The target is a DUF3558 domain-containing protein from Corynebacterium.

Target sequence: MRTYTLAPLLAATLLAGCSSTTLIDAPSAPTNAPPSDASGQKAFVFESGTVPIGDFDPFALAPEDYFDPCNDITEDEFRRAGFTGEIKRSTDGEIDSPHGNSFCMFSEPGTFQSKGIANSDGNRSQAEQTRVMVDGIESNILPEIYVYRQEMPLVTTHPCIAQVDTMRGAIGTFFFSLDESYSFDDYCQIAVDLLEQLYLSGAHS

Starting nanobody, numbered sequentially along the chain: QVQLQESGGGLVQAGGSLRLSCAASGNTGSLYFVGWYRQAPGKEREFVAAIMFNGTTKYADSVKGRFTISRDNAKNTVYLQMNSLKPEDTAVYYCASLLLGYWGQGTQVTVSS

Structure prediction before any mutation:
Amino acid sequence: MRTYTLAPLLAATLLAGCSSTTLIDAPSAPTNAPPSDASGQKAFVFESGTVPIGDFDPFALAPEDYFDPCNDITEDEFRRAGFTGEIKRSTDGEIDSPHGNSFCMFSEPGTFQSKGIANSDGNRSQAEQTRVMVDGIESNILPEIYVYRQEMPLVTTHPCIAQVDTMRGAIGTFFFSLDESYSFDDYCQIAVDLLEQLYLSGAHS
Amino acid sequence: QVQLQESGGGLVQAGGSLRLSCAASGNTGSLYFVGWYRQAPGKEREFVAAIMFNGTTKYADSVKGRFTISRDNAKNTVYLQMNSLKPEDTAVYYCASLLLGYWGQGTQVTVSS
């Protein structure tokens, strides 16, 4: 019967077969789809939960809804992303930010270098109005990243911040060093790499 | 808003000592990466010393062995201990938050011969 031929084709083997043809033969890691939330929106995916990438309104987002990277990212997740060395977290979350300050840094003892991460209530639009934006640094992995810097006259080392907006506020990463062998472009690229690797952490889970 | 305030400057005889302080109000993260800089009349601002949040320190060659930078986390304060002072150490001394990009207002150090 013509209906039976259509039913087998519609019911299963094509759908299941097509879906599974991209998989490795054995039980293996999931496919390399971009990390996403349950709705398919791009997201950071941590053991503590998902952080969907997207715009936020800093005047409407409640302080308790801001993501807390320094407490909600595990040490293993940090290390997989390239935050190595001893961690130091801010202990004074009474700073005048409405979202509570989440700020932590990683360094190897005896070095002049640090990698850091913070939350922020400043989105891309505010950074474009108030900061010096850095052009020419792109991420194919996470195009939503924007990069900006601080200016300090007569100082040759400048922090460079890679940042992305999420539904739970901004997440920013940085690299800082007193070692004059690092260029400004190195600072920016290391900051971007850290943020990309945090995003890719979900692809391993 | 972050404010950095230097204190402890003054007039001192050559061979003497001073201790400068850099205190922050507001965001305590402002003192995680602190540099001391100085500016003598007619010269550009120059690096003196820095302290990383992990306690690692860096000094300009001209002050090594005479100056010591330190942090007291409980007081949210960075210090510059200046010993064996010379007339060429005369300058306005500035602290800076190297992460947040802020300068203090400066404190005058004058070393008489």

All structures and binding outcomes here come from a prediction model, not from measurement.

The first design makes the replacements F33V in CDR1 and N54H in CDR2. F33 lies against the target's M105, S114, F174 and F176, and N54 hydrogen-bonds to its S107. The pair is predicted to improve binding, and this becomes the working design. Of those target residues, V33 keeps only F176, while H54 rests on S107 and reaches P109. The binder's L99 now meets the target's M105, and its Y32 bonds to the backbone of target S90. A smaller residue at 33 may let its neighbours settle closer, though either replacement could be responsible.

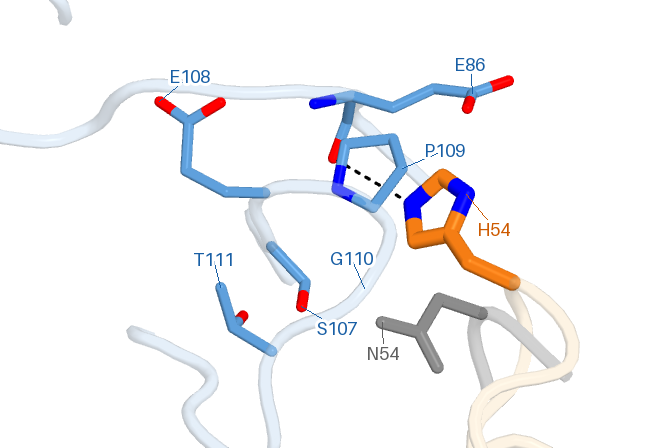
N54H beside the target's S107, E108 and P109, with the old side chain gray, the new one orange and target residues blue. Only one of the repeated predictions is pictured each time, with dashes for its possible hydrogen bonds; only those that persist from model to model count as bonds in the text.

The next design combines N27D in CDR1 with F53L in CDR2. N27 touches the target's E94, and F53 covers its K88, M105 and S107. Predicted binding is weaker, so neither is kept. D27 has no lasting contact, and L53 retains only K88. Leucine probably covers less surface than the flat ring, and aspartate may be repelled by the acidic E94.

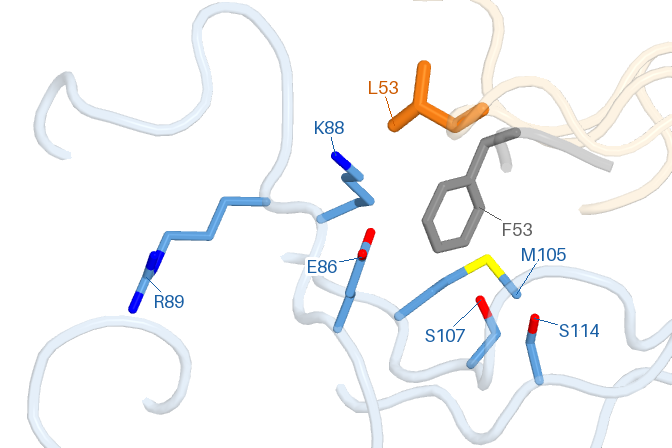
F53L with the target's K88, M105 and S107.

M52S changes a CDR2 methionine that leans on the target's F112. This design is far less likely to bind, by the model, and is dropped. The nanobody cannot be placed with confidence, so there are no new contacts to read. Serine is probably too small and polar to fill the space beside the F112 ring.

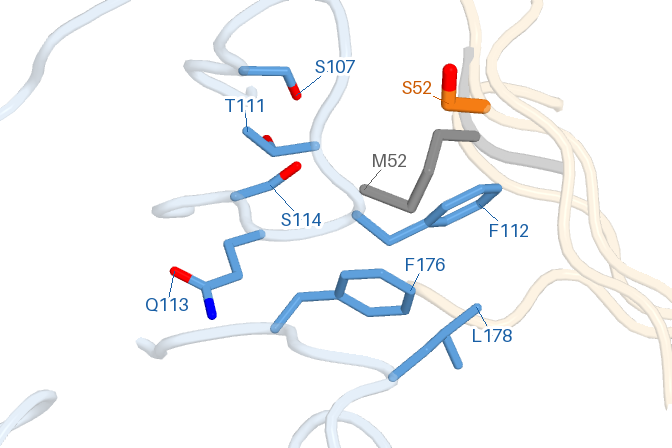
M52S with the target's F112, F176 and L178.

H54N and T56R both fall in CDR2. H54 touches the target's S107 and P109, while T56 sits against G110 and F112 and hydrogen-bonds to the G110 backbone. The modelled interaction gets weaker, and the working design stands. N54 bonds to S107 but loses P109, and R56 moves the backbone bond to the target's T111. A new salt bridge from the binder's K58 to target E180 does not compensate. Histidine and threonine may simply fit this target loop more closely.

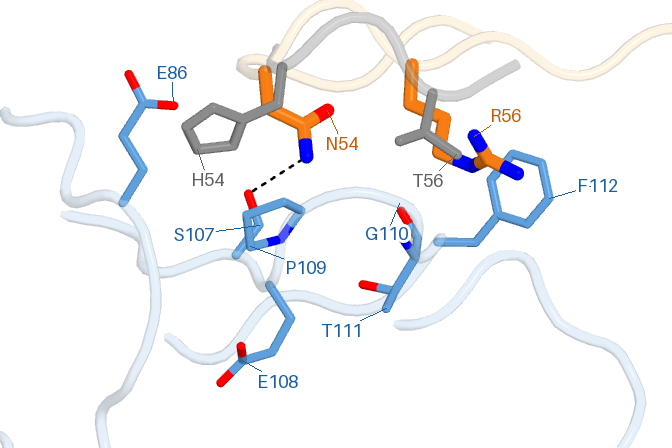
H54N and T56R along the target's S107 to F112.

Another design pairs Y32Q in CDR1 with T56I. Y32 lies across the target's K88, F103 and M105 and bonds to the backbone of S90, while T56 holds G110 and F112. It is predicted to bind worse and is set aside. Q32 bonds to S90 and touches F103, but leaves K88 and M105. I56 keeps only F112, having no hydroxyl to offer G110. Losing the ring, the hydroxyl or both could explain the result.

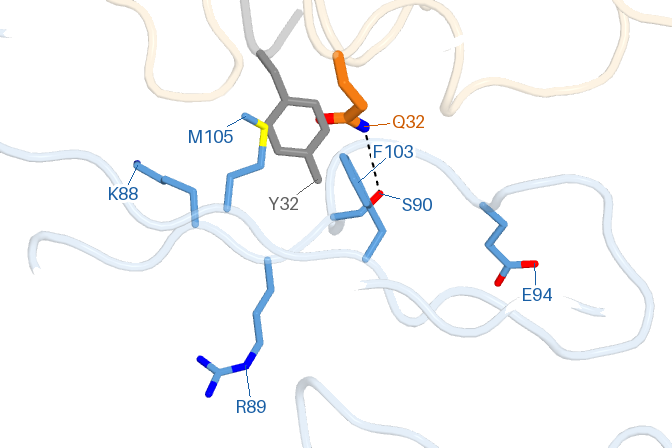
Y32Q with the target's K88, S90, F103 and M105.

M52S returns, this time with L98I in CDR3. M52 contacts the target's F112, and L98 its V155 and F176. Predicted binding is much weaker, and both replacements are discarded. The model finds no reliable binding position. Since M52S does the same alone, the design says little about isoleucine at 98.

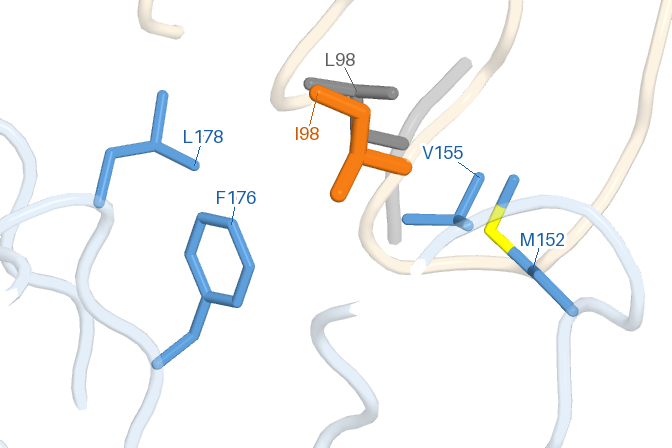
L98I with the target's M152, V155, F176 and L178.

T56G is combined with S97Y in CDR3. T56 grips the target's G110 and F112, whereas S97 only grazes its M152. The pair is predicted to impair binding severely and is not adopted. No dependable complex emerges. Glycine removes the side chain that holds the target loop, and tyrosine may crowd a spot suited to serine, but the two effects cannot be separated.

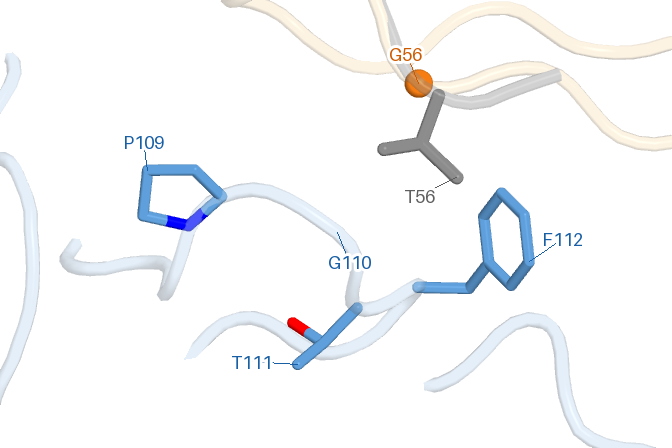
T56G with the target's G110, T111 and F112.

M52Y puts an aromatic ring in place of the methionine next to the target's F112. The modelled interaction gets stronger, and the working design takes on Y52. The tyrosine keeps F112, adds the target's L178 and hydrogen-bonds to the F112 backbone. The binder's L98 also reaches L178, although its V33 and A50 lose contacts. As the only change, Y52 gets the credit, probably because it fills the hydrophobic space that serine cannot while also meeting a polar backbone group.

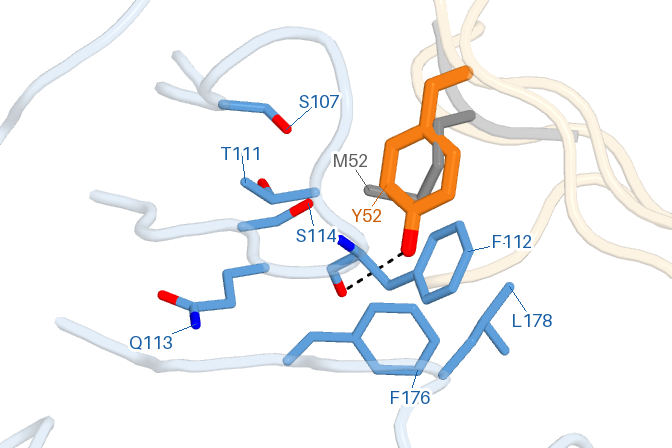
M52Y with the target's F112, Q113 and L178.

The following design carries Y52H and, in CDR3, L99S. Y52 spans the target's F112 and L178, and L99 nestles among its M105, F174 and F176. Binding is predicted to be weaker, so Y52 and L99 stay. H52 remains against F112 and bonds to the target's S107 and S114, but gives up L178 and the backbone bond. S99 touches only M105. The new hydrogen bonds seem not to repay the lost hydrophobic contact.

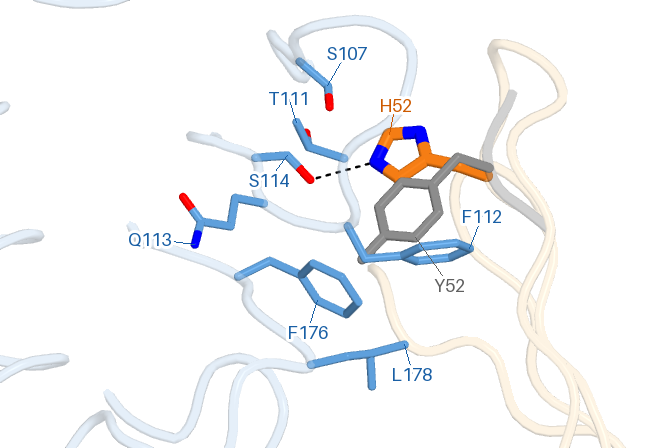
Y52H with the target's S107, F112, S114 and L178.

Y52H is next paired with F53L. Alongside Y52's hold on the target's F112 and L178, F53 now covers its E86, I87, K88 and S107. This design is predicted to bind far worse and is rejected. The nanobody shifts on the target, H52 again bonds to S107 and S114, and L53 keeps only K88. Each replacement has already appeared in a design with weaker predicted binding, and shrinking both neighbours together probably leaves CDR2 poorly seated.

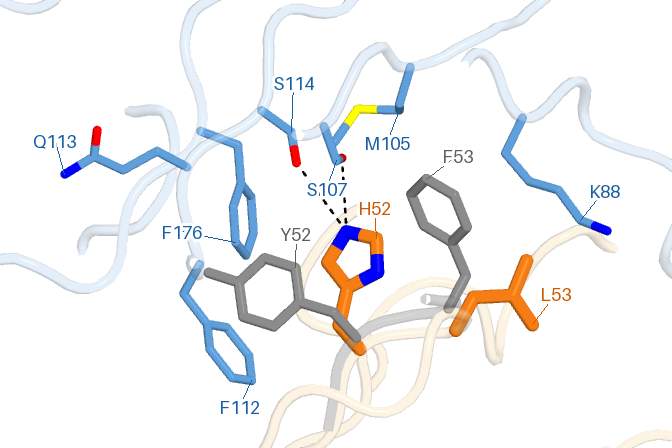
Y52H and F53L with the target's K88, S107, F112 and S114.

T56F replaces the threonine that touches the target's G110 and F112 and bonds to the G110 backbone. By the model, the nanobody is less likely to bind, and T56 is retained. F56 lies against G110, T111 and F112 without the hydrogen bond, and the binder's H54 loses touch with target E108. Every replacement tried at 56 gives up the G110 bond or the whole complex, which suggests that a small hydroxyl-bearing side chain matters more here than bulk.

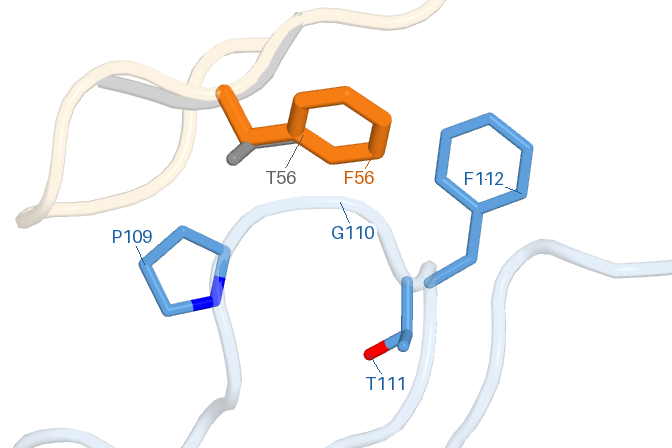
T56F with the target's G110, T111 and F112.

T28D and S30A both alter CDR1. T28 has no lasting contact with the target, and S30 just brushes its S90. Predicted binding is stronger, and both enter the working design. D28 settles against the target's S90, T91 and D92, hydrogen-bonding to S90 and T91 and, through its own backbone, to D92. A30 makes no persistent contact, while the binder's Y32 gains a bond to the backbone of target R89. The network around D28 is the likely reason, despite the like charge of D92 nearby, but a contribution from A30 cannot be excluded.

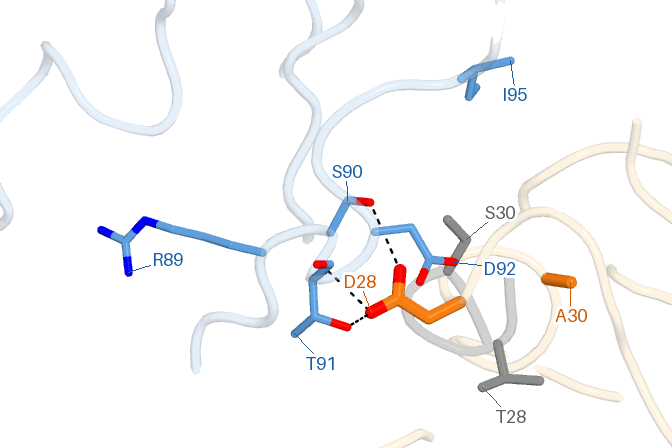
T28D and S30A with the target's S90, T91 and D92.

H54N and T56R are tried again on this background. H54 now bonds to the target's S107 and also touches E108 and P109, and T56 still holds G110 and F112. The modelled interaction gets much weaker, and the pair is again left out. This time the model cannot settle on a placement. The direction agrees with the earlier design, but the contacts do not explain the larger drop.

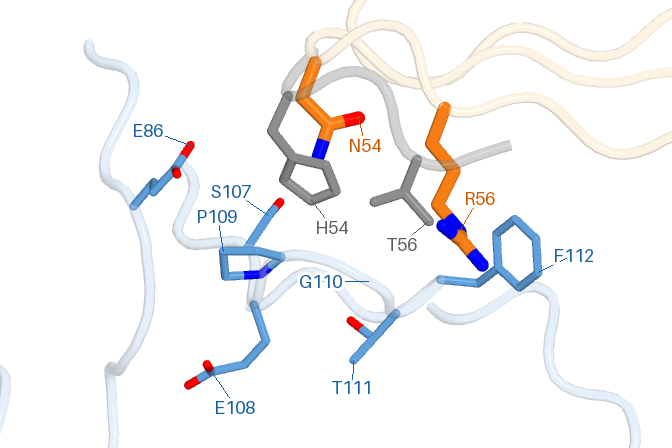
H54N and T56R with the target's S107, P109, G110 and F112.

S97F and L99F add rings to CDR3. S97 skims the target's M152, and L99 sits among its F103, M105, F174 and F176. The design is predicted to bind worse and is not kept. F97 finds no stable partner. F99 keeps F103 and F174 but trades M105 and F176 for the target's P159 and I161. In CDR1, D28 loses its bonds to target S90 and D92, so the added bulk may nudge the whole nanobody out of position.

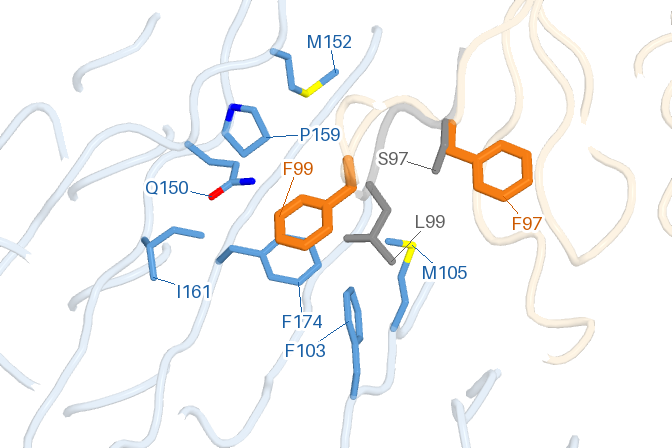
S97F and L99F with the target's F103, M152, P159, I161 and F174.

G29D and Y32R put charges into CDR1. G29 has only a glancing contact with the target's F103, while Y32 covers K88, F103 and M105 and bonds to the backbones of R89 and S90. The replacements are predicted to impair binding, leaving the working design unchanged. D29 touches S90. R32 reaches the same side chains as tyrosine but bonds to the K88 and F103 backbones instead. The binder's D28 again loses its bonds to target S90 and D92, so either replacement may be disturbing the loop.

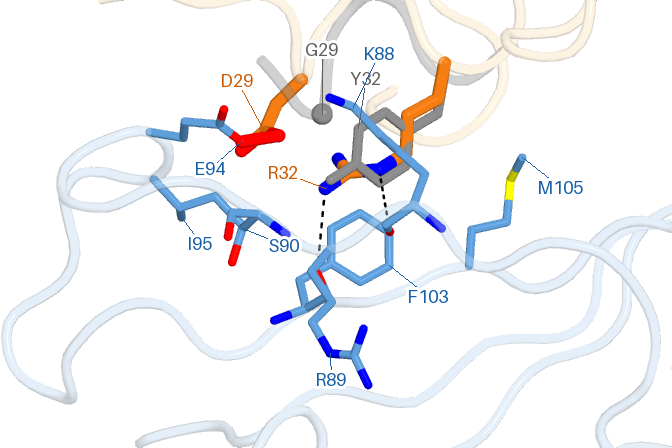
G29D and Y32R with the target's K88, S90, F103 and M105.

Y32F is paired with G55D in CDR2. Y32 has its ring on the target's K88, F103 and M105 and bonds to the R89 and S90 backbones, while G55 makes no lasting contact. This design is predicted to bind better and becomes the working design. F32 lies against all of those target residues without the hydrogen bonds, and D55 also stays clear of the target. The ring appears to matter more than the hydroxyl, though the contacts do not show which replacement brings the gain.

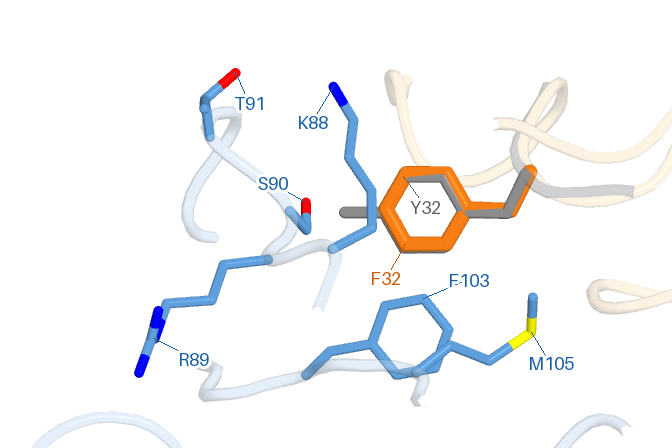
Y32F with the target's K88, R89, S90, F103 and M105.

That design is the best overall, with a confidently modelled interface and far stronger predicted binding than the starting nanobody. It carries T28D, S30A, Y32F, F33V, M52Y, N54H and G55D.

Its sequence is: QVQLQESGGGLVQAGGSLRLSCAASGNDGALFVVGWYRQAPGKEREFVAAIYFHDTTKYADSVKGRFTISRDNAKNTVYLQMNSLKPEDTAVYYCASLLLGYWGQGTQVTVSS

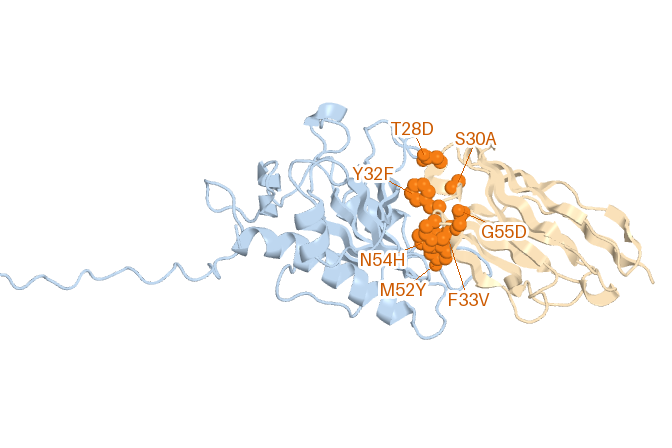
The whole final complex, with the target pale blue, the binder pale orange and side chains that differ from the start as orange spheres.

The predictions favor a binder that covers this target's hydrophobic strand surface and hydrogen-bonds to the loops around it. Aromatic binder residues carry much of the interface: F32 over the target's K88, F103 and M105, Y52 against F112 and L178, and F53 across E86, K88 and S107. Aliphatic side chains suit the patch around target F174 and F176, with valine at binder position 33 and leucines at 98 and 99. At the edges, the model favors aspartate at 28 for the target's S90 to D92, histidine at 54 for S107 to P109, and threonine at 56 for the G110 backbone.

The clearest things to avoid, each predicted to weaken binding on its own, are serine at binder position 52 and phenylalanine at 56. Designs with histidine at 52, leucine at 53, glutamine or arginine at 32, a ring at 97, or serine or phenylalanine at 99 also fare worse in the model, although each of these comes with a second replacement. New hydrogen bonds appear most useful when they leave the hydrophobic contacts intact.